The target is a bacterial carbonic anhydrase.

Target sequence: MEKLIRGIHEFQSTHFGSQRELFERLAGGQKPDALFITCSDSRIDPSLLTQTKPGELFILRNAGNIVPPYGAANGGEGATIEYAVRALGIRDIIICGHTHCGAMQGLLSPEALEELPAVRNWLTHADATQSIVRERYRDETGEDLLTDTVKENVLVQLENLRTHPSVAAALSQGKLNLHGWVYRFETGDVFAFEPEQKRFTVLSHPGATPPDAVATSKIPTI

Starting binder sequence: MDERRLRKYGVVLALFFRLARYYGIKSEEEKREFLRKILEKFGLLPPEEREEIADEIWERYIR

All structures and effects on binding described here are computer predictions, and none has been tested in the laboratory.

## Position 23

How does p.Tyr23Val affect the starting binder, which is the first baseline?

Predicted affinity is much lower. Tyr23, in the binder's first helix, rests against target Ile219 and hydrogen-bonds to its backbone. Valine is shorter and has no hydroxyl, so it probably cannot hold this loop, and the mutant has no reliable binding pose.

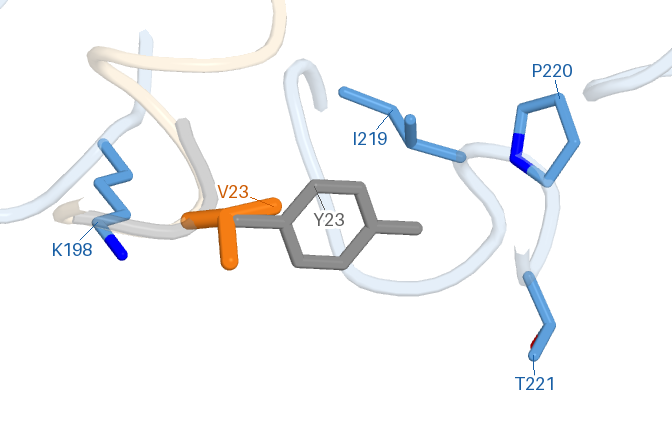
p.Tyr23Val overlaid on the baseline pose near target Ile219 and Pro220, with the old side chain gray, the new one orange and target residues blue. The close-ups each come from a single predicted structure, whose polar contacts are dashed; some don't hold up in repeat predictions, and the text doesn't count them.

## Positions 38 and 42

What follows from p.Ile38Glu/p.Phe42Trp in the second helix?

Predicted affinity drops sharply, and the binder cannot be placed with confidence. Binder Phe42 lies against target Ser131 and Glu135, whereas Ile38 makes no consistent target contact. Tryptophan may crowd the interface, or glutamate may disturb the binder's own packing; the pair cannot be separated.

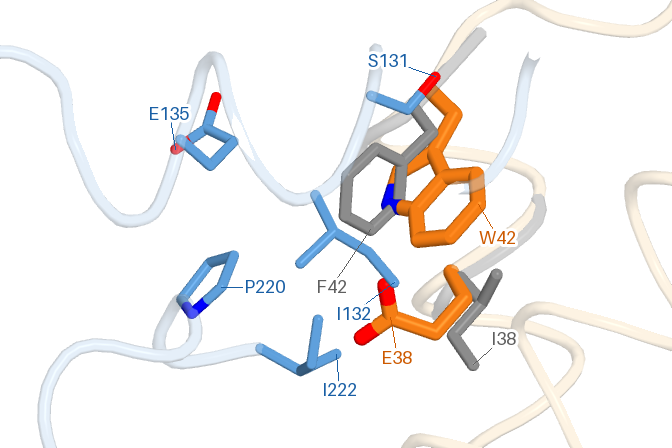
p.Ile38Glu/p.Phe42Trp on the baseline pose, with target Ser131, Ile132 and Glu135.

## Positions 11 and 23

What does p.Val11Leu/p.Tyr23Val do?

It gives much lower predicted affinity and no dependable pose. Binder Val11, in the first helix, normally contacts target Asp127 and Ala128. Since p.Tyr23Val is already damaging alone, this mutant shows only that leucine does not rescue it.

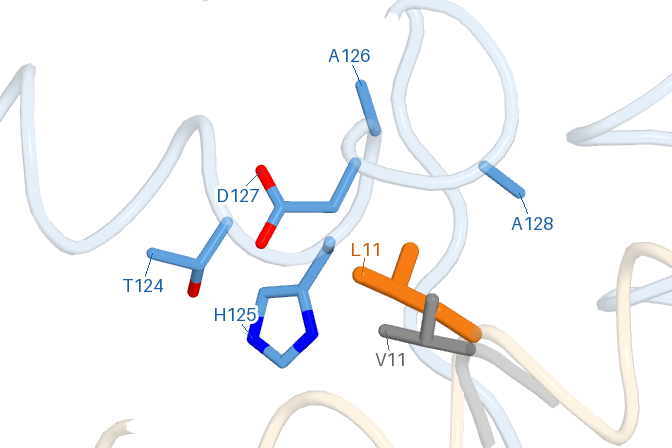
p.Val11Leu on the baseline pose, beside target Asp127 and Ala128.

## Position 34

How does the binder respond to p.Phe34Met?

Predicted affinity is far lower, with the pose left uncertain. Phe34, in the binder's second helix, sits against target Ile222. Methionine is also hydrophobic, which suggests that the ring's rigid shape matters, whether for this contact or for the binder's fold.

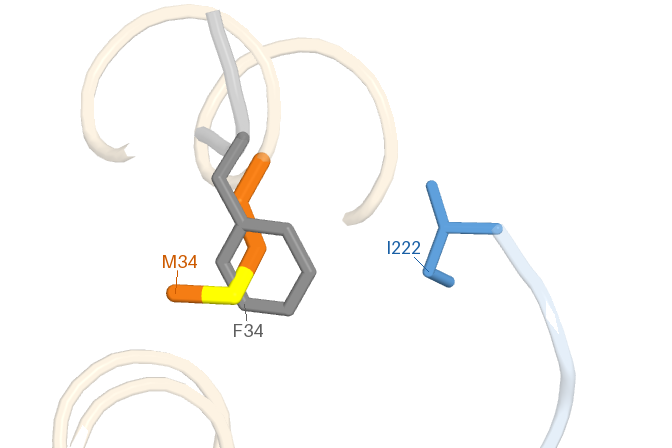
p.Phe34Met on the baseline pose, next to target Ile222.

## Position 22

What is the effect of p.Tyr22Arg?

Predicted affinity falls steeply, and no convincing pose emerges. Tyr22, in the binder's first helix, leans on target Lys198 and shares a backbone hydrogen bond with it. Arginine brings positive charge toward that lysine and target Arg136, so repulsion is a plausible cause. The starting binder remains the baseline.

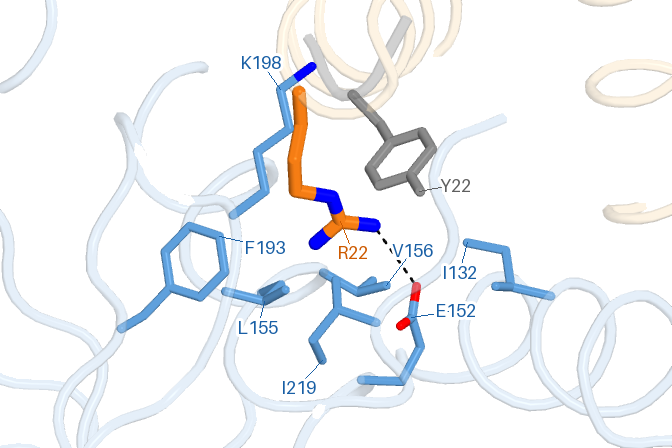
p.Tyr22Arg, with target Leu155, Lys198 and Ile219.

## Positions 3 and 17

How does p.Glu3Arg/p.Phe17Tyr fare?

Predicted affinity is higher, and this mutant becomes the baseline. Binder Glu3 only grazes target Asn74, but arginine hydrogen-bonds to it and lies along Ala72 and Ala73 in the same loop. Binder Tyr17 rests on target Glu159 just as phenylalanine does. Elsewhere, binder Phe42 gains target Ile132, while binder Arg7 loses its hydrogen bond to target Thr124. Arginine's longer reach may explain the gain, though neither mutation is tested alone.

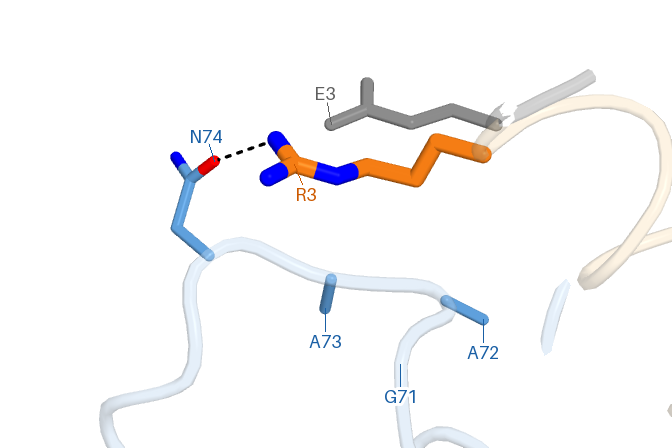
p.Glu3Arg beside target Ala72, Ala73 and Asn74.

## Position 22 again

What happens with p.Tyr22Glu?

The mutant has higher predicted affinity and takes over as the baseline. Binder Glu22 keeps the backbone hydrogen bond to target Lys198, trades packing on that lysine for Ile219, and adds a salt bridge to target Arg136. The gain comes even though binder Arg3 and Arg7 shed some contacts. Together with the arginine result, it suggests that this basic patch prefers a negative partner.

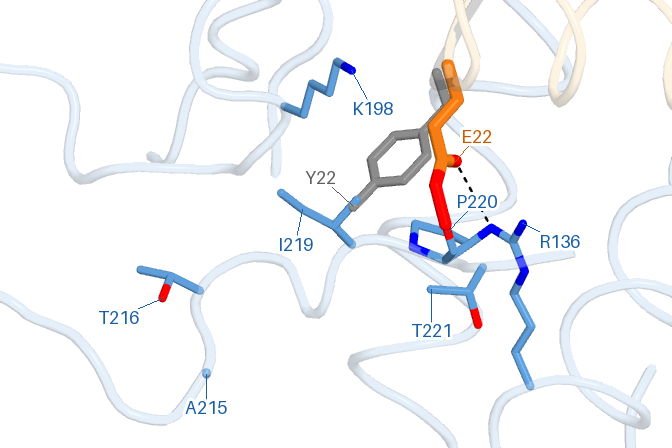
p.Tyr22Glu among target Arg136, Lys198 and Ile219.

## Position 14

What does p.Ala14Ser change?

Predicted affinity is lower. Ala14, in the binder's first helix, lightly touches target Ala128, Val156, Glu159 and Asn160. Serine hydrogen-bonds to Asn160, and binder Arg18 and Arg21 gain packing, while binder Val11 loses target Ala128. The contacts do not clearly explain the decline, although one hydrogen bond may not repay the cost of taking a hydroxyl out of water.

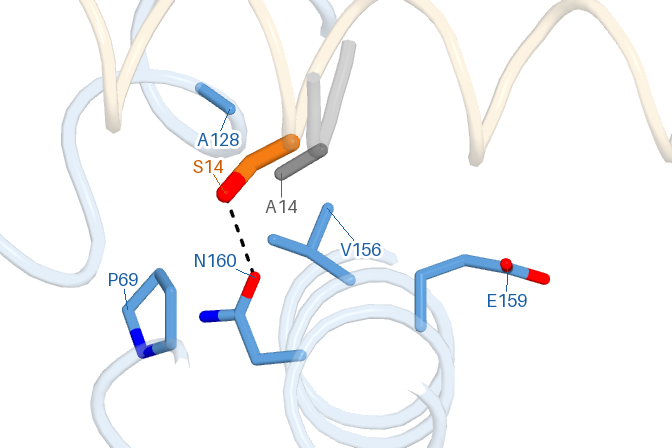
p.Ala14Ser, with target Ala128, Val156, Glu159 and Asn160.

## Position 21

How does p.Arg21Gln compare with the baseline?

It lowers predicted affinity. Arg21, in the binder's first helix, forms a salt bridge with target Glu159 and lies against target Arg162 despite their like charges. Neutral glutamine has only a backbone hydrogen bond to target Lys198, a bond that binder Glu22 now loses. Binder Tyr23 also loses part of its hold, while Arg3 gains contacts. The salt bridge appears worth the nearby repulsion.

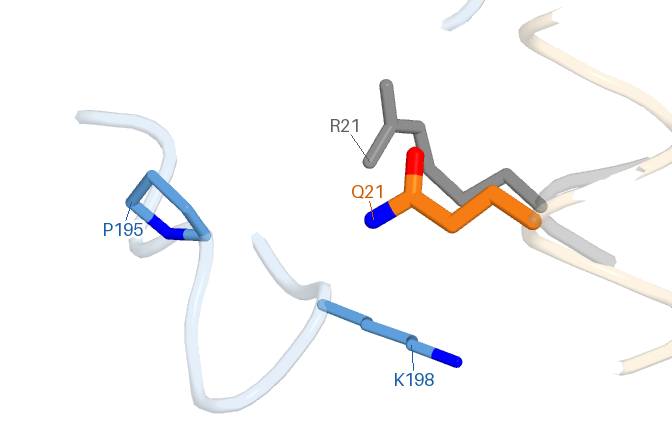
p.Arg21Gln near target Pro195 and Lys198, with the old binder overlaid on the new pose.

## Position 41

What comes of p.Lys41Met?

Predicted affinity is much lower. Lys41, in the binder's second helix, packs against target Glu135 and Ile222 and forms a salt bridge with the glutamate. Methionine keeps only Ile222, and extra packing by binder Leu15 and Arg21 does not compensate. As the two side chains are similar in length, the missing charge is the likely cause.

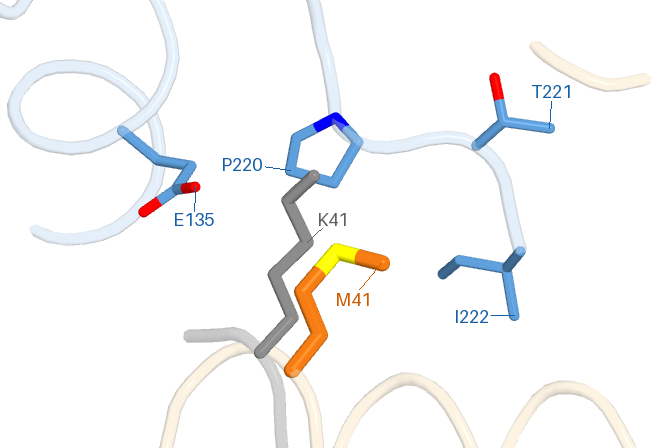
p.Lys41Met, with target Glu135 and Ile222.

## Positions 21 and 44

What is the result of p.Arg21Ser/p.Leu44Val?

The pair leaves predicted affinity far lower. Binder Ser21 gives up the salt bridge to target Glu159 and merely brushes Lys198. In a binder loop, Leu44 lightly touches target Asp127 and Ser131, while valine reaches only Ser131. Binder Lys41 also loses its packing on target Glu135. Losing arginine probably contributes, as with glutamine, but valine's share is unknown.

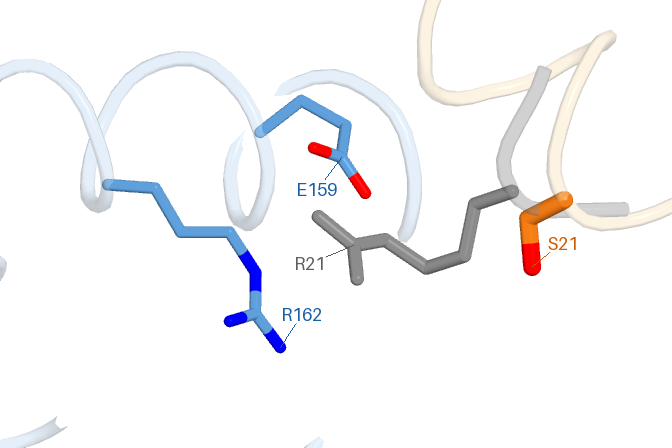
p.Arg21Ser, with target Glu159 and Arg162.

## Positions 21 and 34

How does the binder do with p.Arg21Phe/p.Phe34Met?

Predicted affinity is again much lower, and there is no trustworthy pose. Phenylalanine cannot replace the salt bridge to target Glu159, and methionine removes the ring that meets target Ile222. Because p.Phe34Met causes a large loss alone, little can be concluded about binder Phe21.

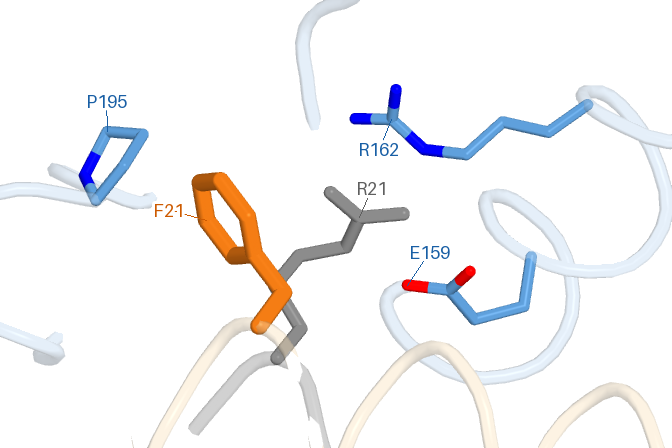
p.Arg21Phe on the baseline pose, near target Glu159 and Arg162.

## Positions 10, 11 and 23

What does p.Gly10Tyr/p.Val11Ile/p.Tyr23His produce?

Predicted affinity is lower, and the binder sits differently. Binder Gly10 hardly meets the target, whereas Tyr10 spreads over target Ala128, Ser131, Ile132 and Glu135, hydrogen-bonding to the last. Binder Ile11 keeps target Ala128 but swaps Asp127 for Val156 and Glu159. In this baseline, binder Tyr23 hydrogen-bonds to target Arg136 and the backbones of Pro220 and Ile222; histidine makes no lasting contact. The new packing seems not to offset that loss, though no single mutation can be blamed.

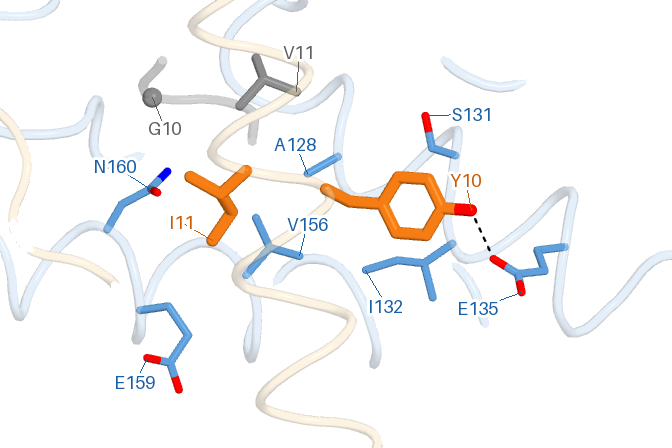
p.Gly10Tyr/p.Val11Ile, with target Ala128, Ile132, Glu135 and Val156.

## Positions 19 and 22

What effect does p.Leu19Phe/p.Glu22Tyr have?

Lower predicted affinity results. In the binder's first helix, phenylalanine turns the faint contacts of Leu19 with target Ile132 and Arg136 into real packing and adds Ile222, which binder Tyr23 no longer packs against. Restoring Tyr22 recovers packing on target Lys198 but removes the salt bridge to Arg136. That reversal of an earlier gain could explain the decline, so phenylalanine's own effect stays unclear.

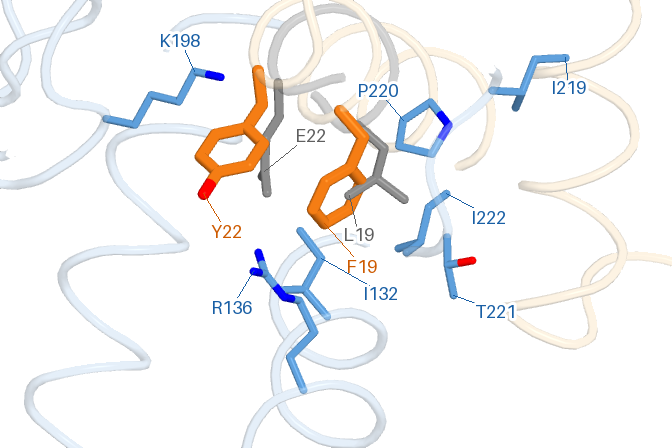
p.Leu19Phe/p.Glu22Tyr, with target Ile132, Arg136, Lys198 and Ile222.

## Positions 11, 18 and 41

How does p.Val11Ser/p.Arg18Met/p.Lys41His turn out?

Predicted affinity plunges, and the pose is unresolved. Arg18, in the binder's first helix, contacts target Ile132 and Leu155 and forms a salt bridge with Glu152, despite lying near target Arg136. Methionine cannot make that bridge, and mostly neutral histidine is a poor substitute for lysine opposite target Glu135. Serine also offers target Asp127 and Ala128 less surface than valine. Losing two charge pairs is a likely explanation, but the effects are entangled.

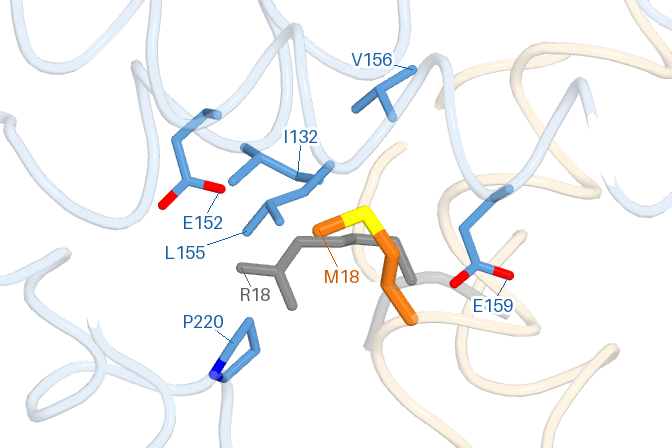
p.Arg18Met on the baseline pose, with target Ile132, Glu152 and Leu155.

## Positions 6, 11 and 28

What follows from p.Leu6Arg/p.Val11Asn/p.Glu28Pro?

Predicted affinity is much higher, and the mutant becomes the baseline. Binder Leu6 only skims target Gly71 in the previous baseline, while arginine lies against both Gly71 and Ala72. Binder Asn11 keeps target Asp127 and adds a hydrogen bond to the backbone of Thr124, something valine's side chain cannot do. Binder Arg3 and Arg7 gain packing too. Position 28, in the second helix, makes no consistent target contact with either residue, so proline may act through the binder's shape. None of the three can be credited individually.

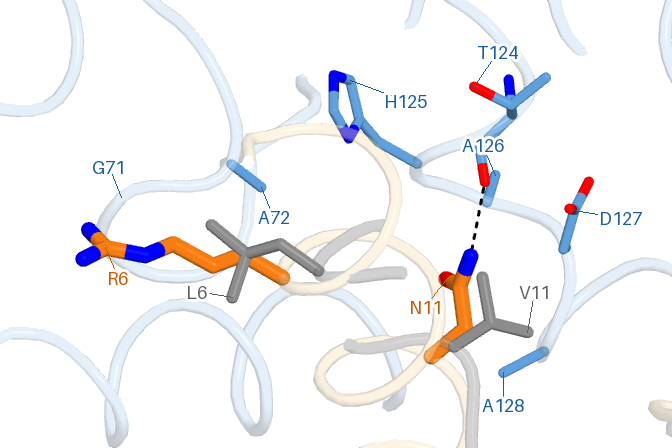
p.Leu6Arg/p.Val11Asn, with target Gly71, Ala72, Thr124 and Asp127.

## What the target asks of a binder

The best design overall carries p.Glu3Arg/p.Leu6Arg/p.Val11Asn/p.Phe17Tyr/p.Tyr22Glu/p.Glu28Pro. Its interface is modelled with confidence, and its predicted affinity is far higher than at the start.

Final binder sequence: MDRRRRRKYGNVLALFYRLAREYGIKSPEEKREFLRKILEKFGLLPPEEREEIADEIWERYIR

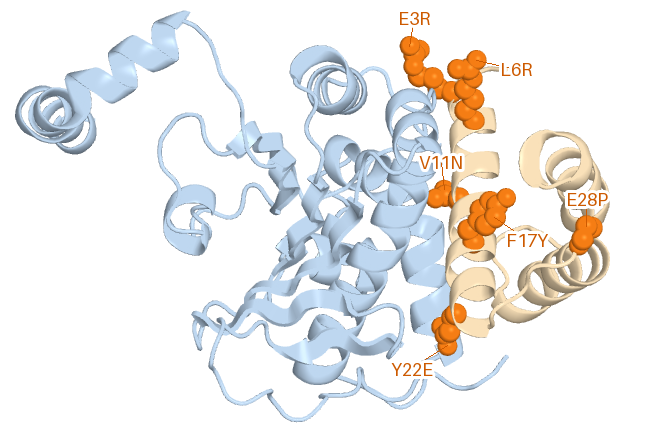
The final complex, with the target pale blue, the binder pale orange and the side chains that differ from the start as orange spheres.

The predictions favor matched charges: binder Lys41 opposite target Glu135, binder Arg21 opposite target Glu159, and binder Glu22 beside target Arg136 and Lys198. Single mutations support each of these. Binder Arg18 pairs with target Glu152, though it is changed only in combination.

They also favor aromatic rings at binder Tyr23 and Phe34, which hold the target loop ending in Ile222, with the tyrosine supplying hydrogen bonds. Binder Phe42 covers target Ser131, Ile132 and Glu135. On evidence from combined mutations, long arginines at binder positions 3 and 6 suit the target's Gly71 to Asn74 loop, and binder Asn11 suits the backbone of target Thr124.

The predictions argue against neutralizing the salt bridges, putting positive charge at binder position 22, replacing the rings at 23 and 34 with aliphatic side chains, or exchanging Ala14 for serine. Added contacts alone do not ensure higher predicted affinity, especially when an existing charge pair or hydrogen bond is lost.